Editing a nanobody against PqqD

The target is bacterial coenzyme PQQ synthesis protein D (PqqD).

Target sequence: MQTTFSEALHSNRNRLIRRTKDAISTELDGETVILNIDTGIYSGLDQVGTTIWNTLAEPATFFNLKERIMADYEVSEQRCSDDLCAFLDELLKNRLITLDDGETA

Starting nanobody, numbered sequentially along the chain: QVQLQESGGGLVQAGGSLRLSCAASGNIRSYASMGWYRQAPGKEREFVAAIYGKHMTAYADSVKGRFTISRDNAKNTVYLQMNSLKPEDTAVYYCASLDNNYWGQGTQVTVSS

In silico complex, binder last:
């Protein structure tokens, strides 16, 4: 039985998160538009989402992403962790990121 | 326990605009993920647009650049601004709560040539 993506990401903070090979993106005015060429769906990210996406130009851990957000935004560690997990769940659901192979469920 | 009410549909000429609203009530979390789907007669329901939390939106290719999803979280309301409408946009438009799969009753949009 699948756990939530948030639980998977949270429980294995050392896994690398990376952009999927199917994602093509461009930035305009601090916001990002991403096309997944396999699904044909366009995703838009606001300024905070763009900061996260830009950090993923290279593979990064959950910890790396959290540090980047907390450096740029005034937010508690707990709020940041919760919001970041939810955001990454949606990126994963929309096939915009993958987690590196490691433990298979 | 979530109730969704769509409004703003109607008849409009091709090239025109409409703004759909979806008011959510009941036990709905702040910044819940919400979407718009549509169903034309004899066709399967298809994805139109979604707003995910605070930071991400998504759009079907067929509406990219013409439709914009937005929200007023204080009012628990999500909007779909529909510009440059085409006859093929004719459908019943449904609002959905993606977190828990609740659906509204739908609002008819008819685009005449």
């Amino acid at each position: 039985m699948q756990t939530t993506f948030s639980e998977a990401l949270h429980s294995n903070r050392n896994r690398l998160i990376r952009r999927t090979k199917d994602a093509i993106s461009t930035e305009l005015d601090g916001e990002t538009v991403i096309l997944n060429i396999d699904t044909g769906i366009y995703s838009g990210l606001d300024q905070v989402g763009t900061t996260i996406w830009n950090t993923l130009a290279e593979p990064a851990t959950f910890f790396n992403l959290k540090e980047r957000i907390m450096a740029d935004y005034e937010v508690s560690e707990q709020r940041c962790s919760d919001d970041l997990c939810a955001f990454l769940d949606e990126l994963l659901k929309n096939r915009l990121i993958t987690l590196d192979d490691g433990e298979t469920a | 326990q979530v109730q969704l009410q769509e409004s703003g549909g109607g008849l409009v000429q091709a090239g025109g605009s409409l703004r759909l609203s979806c008011a959510a009530s009941g036990n709905i979390r702040s910044y819940a993920s919400m979407g718009w789907y549509r169903q034309a007669p004899g066709k399967e329901r298809e994805f139109v647009a979604a707003i995910y939390g605070k930071h991400m939106t998504a759009y079907a290719d067929s509406v990219k650049g013409r439709f914009t999803i937005s929200r007023d979280n204080a009012k628990n309301t999500v909007y779909l601004q529909m510009n440059s409408l085409k006859p093929e946009d004719t459908a019943v438009y449904y609002c959905a709560s993606l977190d828990n799969n609740y659906w509204g009753q739908g609002t008819q949009v008819t685009v005449s040539s």

All structures and binding outcomes described here are computed, and none has been measured.

What happens when the binder's CDR2 loop gets Y to H at position 52?

Prediction: The mutant comes out far behind the starting design. Y52 rests against target E90 and N94, whereas with histidine no reliable binding pose emerges. The smaller ring may cover this helical patch poorly.

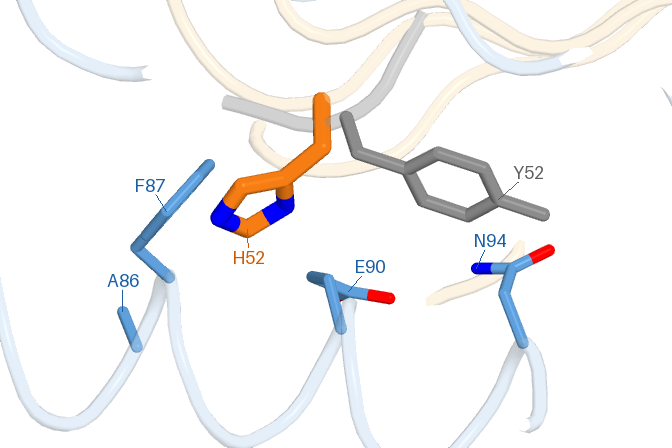
Y to H at position 52, overlaid on the earlier pose, with the old side chain gray, the new one orange and target residues, including E90 and N94, blue. Here and below, any dashes link polar atoms that lie close in one sampled model; a bond that most other predictions lack is treated as absent in the text.

How does Y to R at position 52 fare?

Prediction: It falls far behind the start. Arginine could in principle pair with target E90, yet the binder cannot be placed with confidence, suggesting that charge is no substitute for tyrosine's contacts.

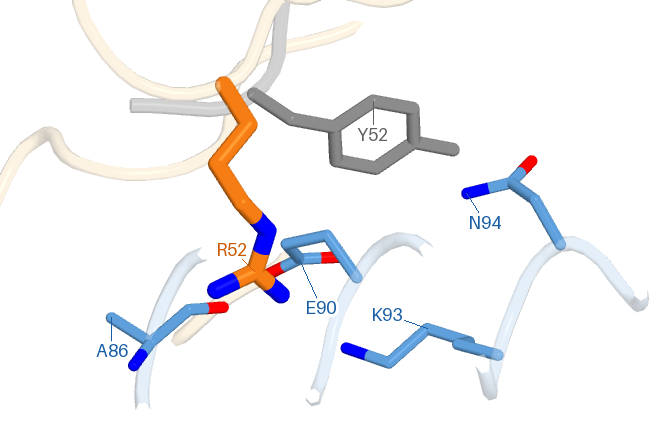
Y to R at position 52, overlaid on the earlier pose near target E90, K93 and N94.

What about S to P at position 33 with T to R at position 57?

Prediction: The pair lands far behind the start, with no dependable pose. Binder S33, in CDR1, hydrogen-bonds to target E90, and T57, in CDR2, bonds backbone to backbone with target G44. Either edit could be responsible.

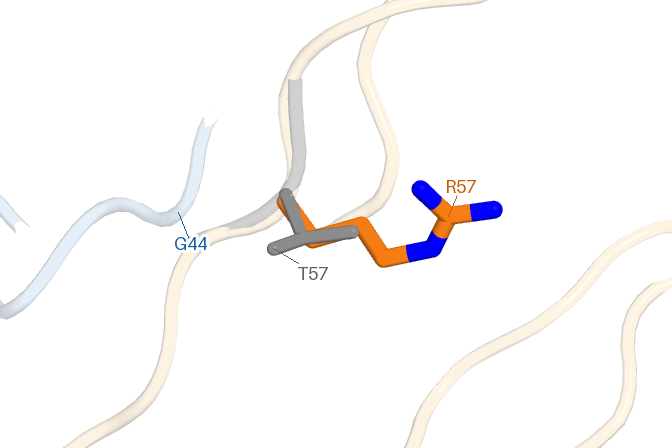
T to R at position 57, beside target G44.

What does Y to R at position 59 do?

Prediction: It puts the mutant far behind the start. Binder Y59, in CDR2, shares a backbone hydrogen bond with target Y42. Arginine has the same backbone, yet the pose becomes uncertain, so the side chain probably matters too.

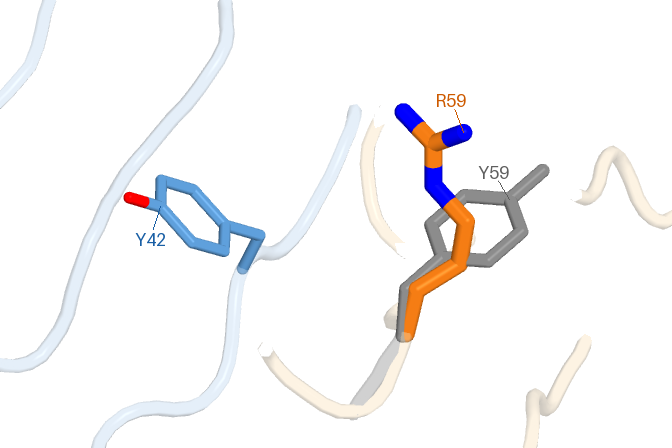
Y to R at position 59, overlaid on the earlier pose beside target Y42.

How do Y to K at position 52 and A to P at position 58 fare together?

Prediction: They come out far behind the start, without a credible pose. Lysine removes the ring lying against target E90 and N94. Binder A58 only grazes the target around I41 to S43, but proline might distort the backbone pairing on either side of it.

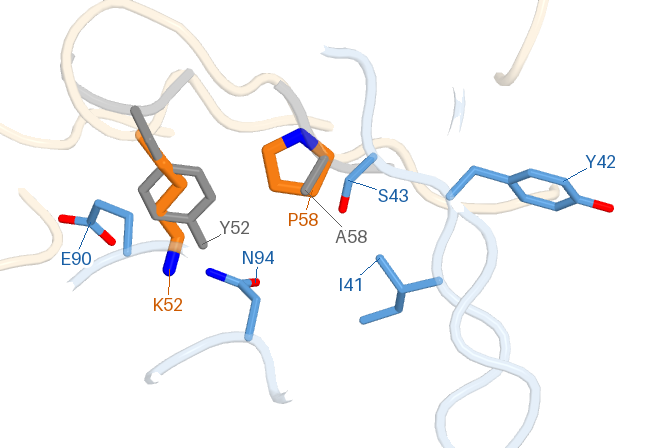
Y to K at position 52 and A to P at position 58, with target I41, Y42, S43, E90 and N94.

What follows from N to D at position 101, in CDR3?

Prediction: This mutant comes out ahead and becomes the best design so far, so D101 is carried forward. Neither residue touches the target steadily, and the contacts do not explain the gain.

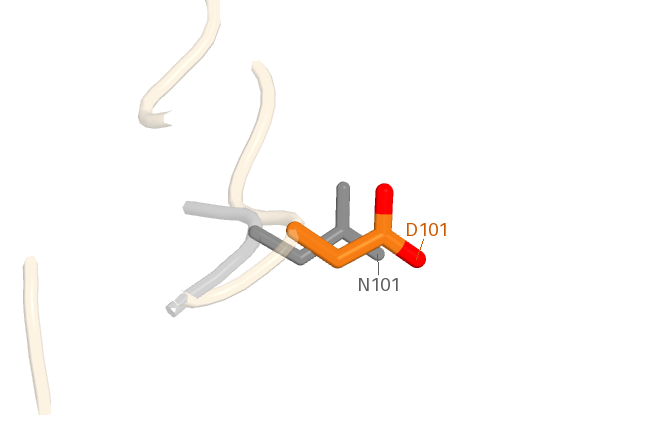
N to D at position 101, with no target residue near enough to draw.

What about Y to V at position 52 with K to Q at position 54?

Prediction: The mutant is far behind the best design so far and has no reliable pose. It gives up both the ring against target E90 and N94 and the charge that lets binder K54 form a salt bridge with target D83. Their effects cannot be separated here.

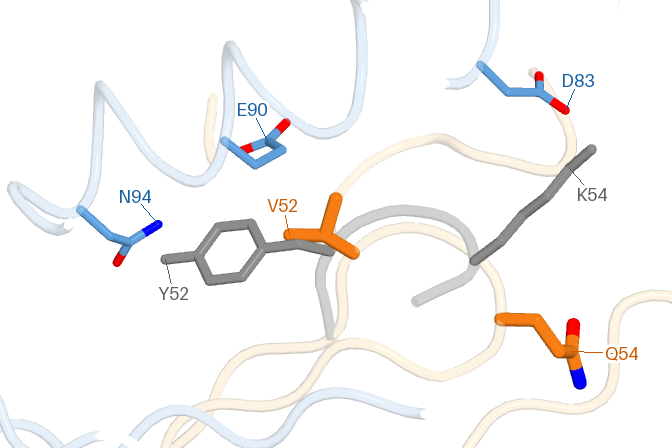
Y to V at position 52 and K to Q at position 54, overlaid on the earlier pose near target D83, E90 and N94.

How does S to N at position 33 compare?

Prediction: It finishes far behind. Serine hydrogen-bonds to target E90, and although asparagine can also donate such bonds, no convincing complex forms. Polarity alone seems insufficient.

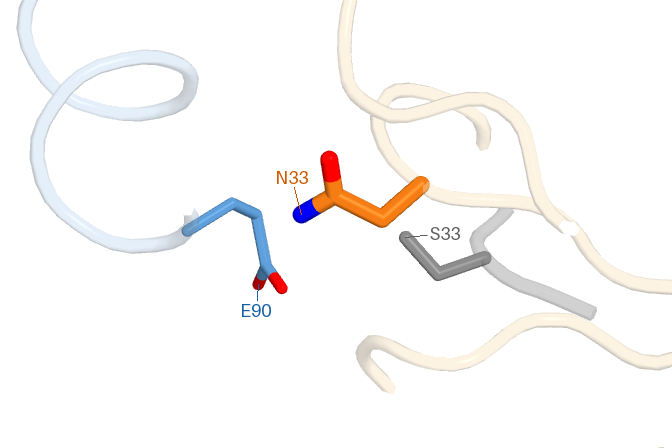
S to N at position 33, beside target E90.

What happens with S to Y at position 33 and Y to F at position 59?

Prediction: The mutant comes out behind. Binder Y33 leans on target E90 without serine's hydrogen bond, while F59 keeps the backbone bond to target Y42. Binder D99 no longer sits near the like charge of E90, but any relief apparently fails to cover the cost.

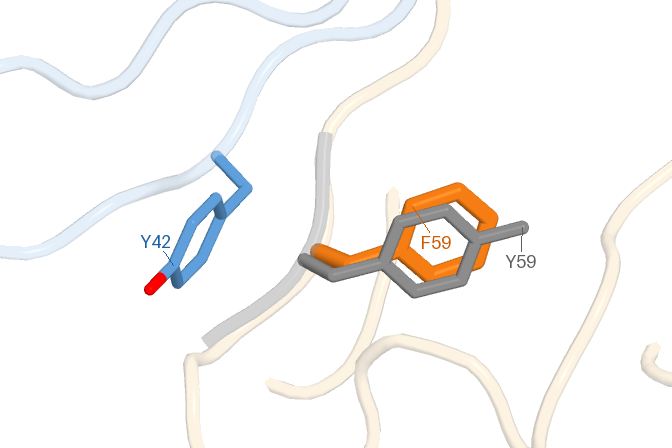
Y to F at position 59, beside target Y42.

What do K to I at position 54 and A to S at position 58 do together?

Prediction: They come out ahead, and both join D101 in the best design so far. Binder I54 only brushes target D46, and the salt bridge to target D83 is gone. S58 sits against target S43, which alanine hardly reaches, and the binder's framework residue D61 gains a backbone hydrogen bond with target G40. A closer fit along this strand may outweigh the lost bridge, though neither edit is tested alone.

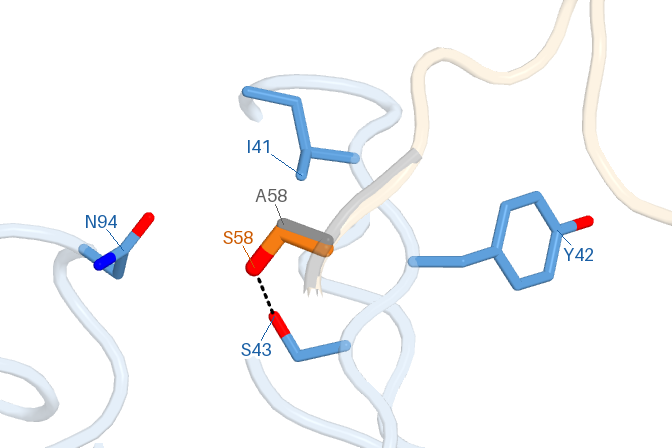
A to S at position 58, with target I41, Y42, S43 and N94.

How do S to G at position 33 and Y to K at position 59 fare?

Prediction: They fall far behind the new best design, leaving the pose uncertain. Glycine lacks the hydroxyl that bonds to target E90, and lysine replaces the aromatic residue paired with target Y42. Either loss may matter.

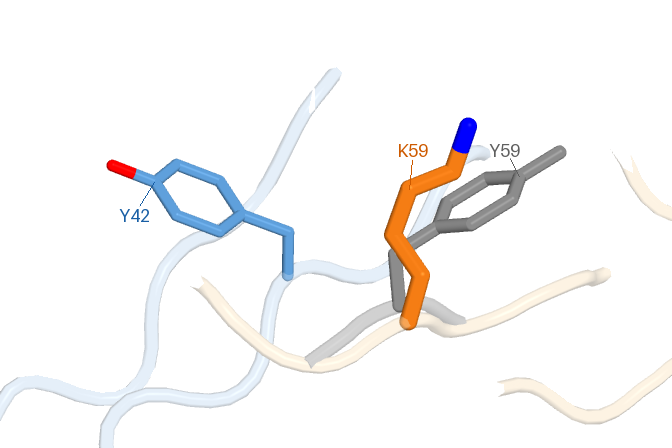
Y to K at position 59, beside target Y42.

What about I to Y at position 54 with H to M at position 55?

Prediction: This pair ends far behind, with no trustworthy pose. Binder I54 makes little contact, but H55 bonds to target D46 through both backbone and side chain and nestles against target V48 and F87. Losing histidine is a plausible cause, though the added tyrosine may contribute.

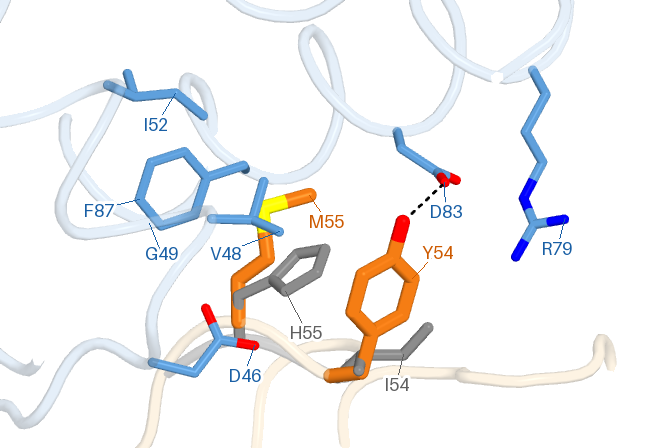
I to Y at position 54 and H to M at position 55, with target residues including D46, V48, D83 and F87.

What does S to R at position 58 do?

Prediction: It leaves the mutant far behind. Serine fits against target S43, while the arginine version cannot be reliably placed. A long, charged side chain may not fit beside this strand.

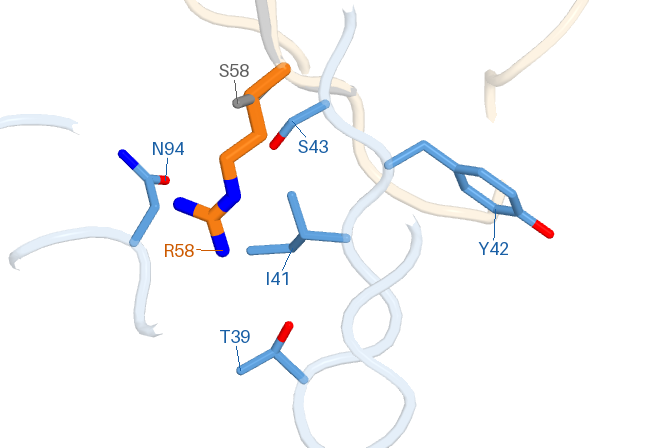
S to R at position 58, overlaid on the earlier pose near target I41, Y42 and S43.

What follows from S to E at position 33 with Y to F at position 52?

Prediction: The mutant comes out far behind and lacks a dependable pose. Glutamate would put a negative charge beside target E90. Phenylalanine also lacks the hydroxyl of binder Y52, which in the best design so far hydrogen-bonds to target N94.

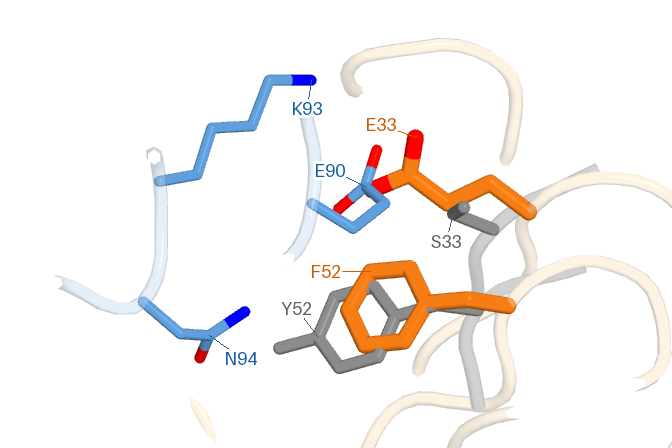
S to E at position 33 and Y to F at position 52, with target E90, K93 and N94.

And Y to F at position 52 alone?

Prediction: It too is far behind. The ring still lies against target E90 and N94, but the hydrogen bond to N94 disappears, as does the backbone bond between binder D61 and target G40. The hydroxyl appears to matter as well as the ring.

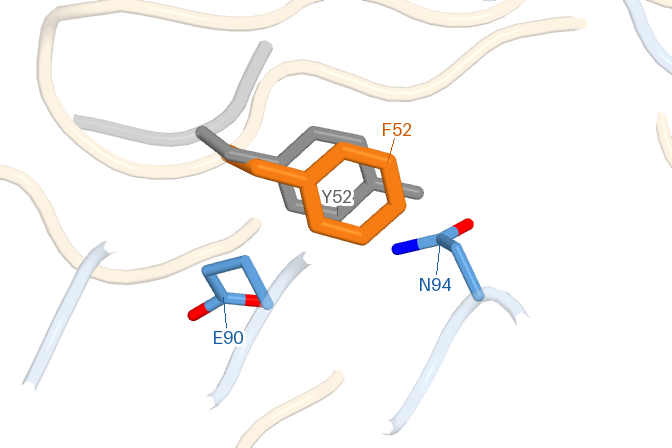
Y to F at position 52, with target E90 and N94.

How do T to D at position 57 and Y to W at position 59 fare together?

Prediction: They come out ahead, and both are kept in the best design so far. The backbone bonds to target G44 and Y42 survive. Binder D57 adds a hydrogen bond to the backbone of G44, and the broad ring of W59 spreads over target V33, Y42, S43 and G44. Binder K64 also gains a hydrogen bond to Y42. Either edit, or both, could account for the gain.

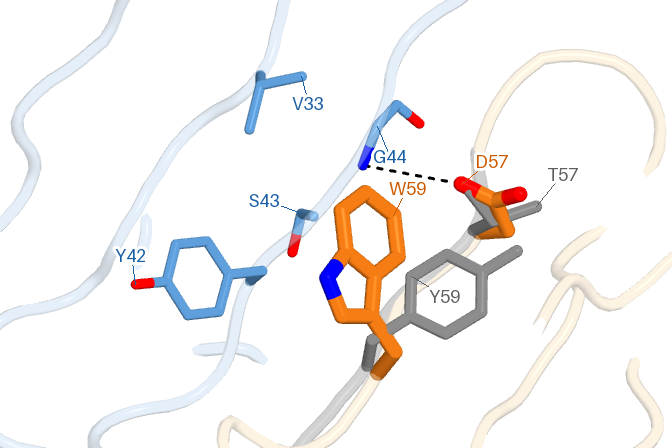
T to D at position 57 and Y to W at position 59, with target V33, Y42, S43 and G44.

What does H to L at position 55 do?

Prediction: Leucine comes out behind. It retains the backbone bond to target D46 and contact with target D46, V48 and F87, but cannot make histidine's side-chain hydrogen bond to D46. Binder M56 also loses touch with target E90. Hydrophobic contact alone seems to suit this spot less well.

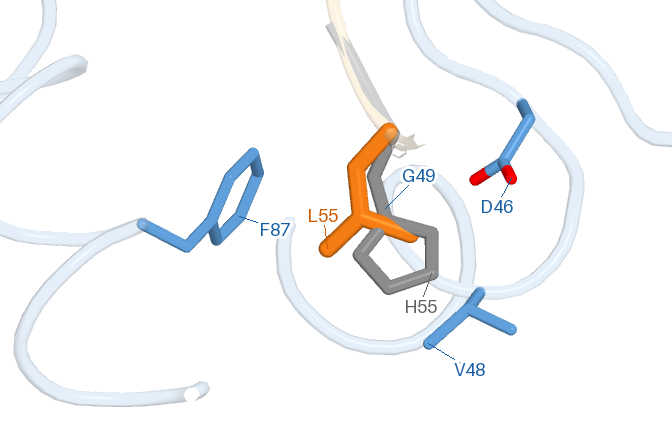
H to L at position 55, with target D46, V48, G49 and F87.

What about H to Y at position 55 with M to Y at position 56?

Prediction: The mutant drops far behind. Binder Y55 keeps the backbone bond to target D46 but loses the side-chain bond, and lies against target D83 and F87, leaving D46 and V48. Y56 keeps methionine's contacts with target L45, F87, E90 and L91, reaches S43, and hydrogen-bonds to N94 and the E90 backbone. These additions may not offset the loss of histidine, or the two rings may be too bulky.

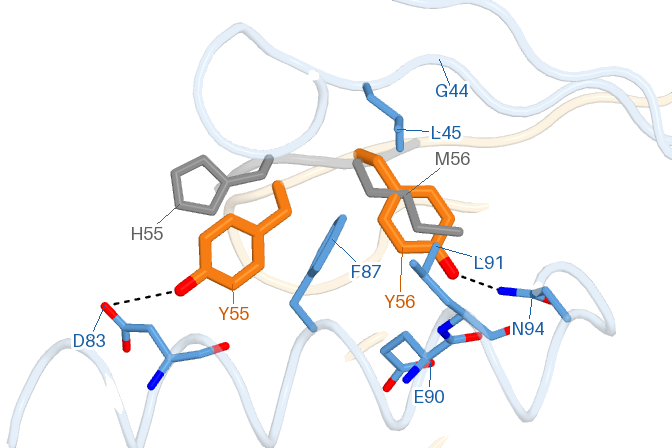
H to Y at position 55 and M to Y at position 56, with target residues including L45, D83, F87, E90 and N94.

The best design overall comes out far ahead of the start in the prediction and has a confidently modelled interface. It carries K to I at position 54, T to D at position 57, A to S at position 58, Y to W at position 59 and N to D at position 101.

Final sequence: QVQLQESGGGLVQAGGSLRLSCAASGNIRSYASMGWYRQAPGKEREFVAAIYGIHMDSWADSVKGRFTISRDNAKNTVYLQMNSLKPEDTAVYYCASLDNDYWGQGTQVTVSS

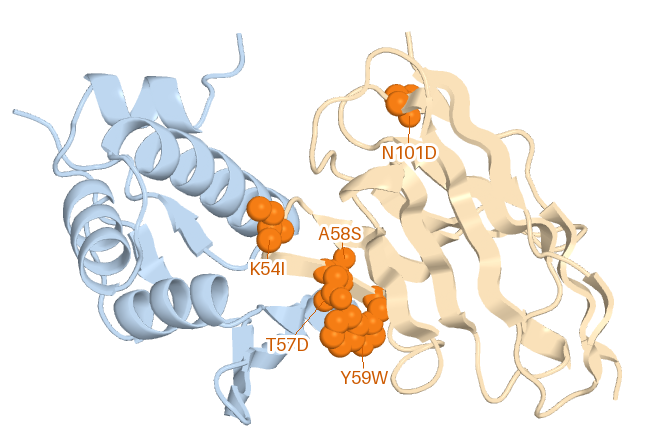
The final complex, with the target pale blue, the binder pale orange and side chains that differ from the start as orange spheres.

The predictions favor a binder whose CDR2 runs along the target's strand, with positions 55, 57 and 59 bonding through their backbones to target D46, G44 and Y42. Within that stretch they favor histidine at 55 for its extra bond to D46, a small residue such as serine at 58, and aspartate at 57 together with tryptophan at 59. Against the target's helix, they favor keeping S33 bonded to E90, Y52 with both ring and hydroxyl at E90 and N94, and the flexible, hydrophobic M56 at F87 and L91, although M56 is never replaced alone.

The salt bridge from position 54 appears dispensable, at least alongside S58, and D101 helps for reasons the contacts do not show. The predictions argue against replacing S33, Y52 or H55, and against long, positively charged side chains at positions 58 and 59, and possibly 57.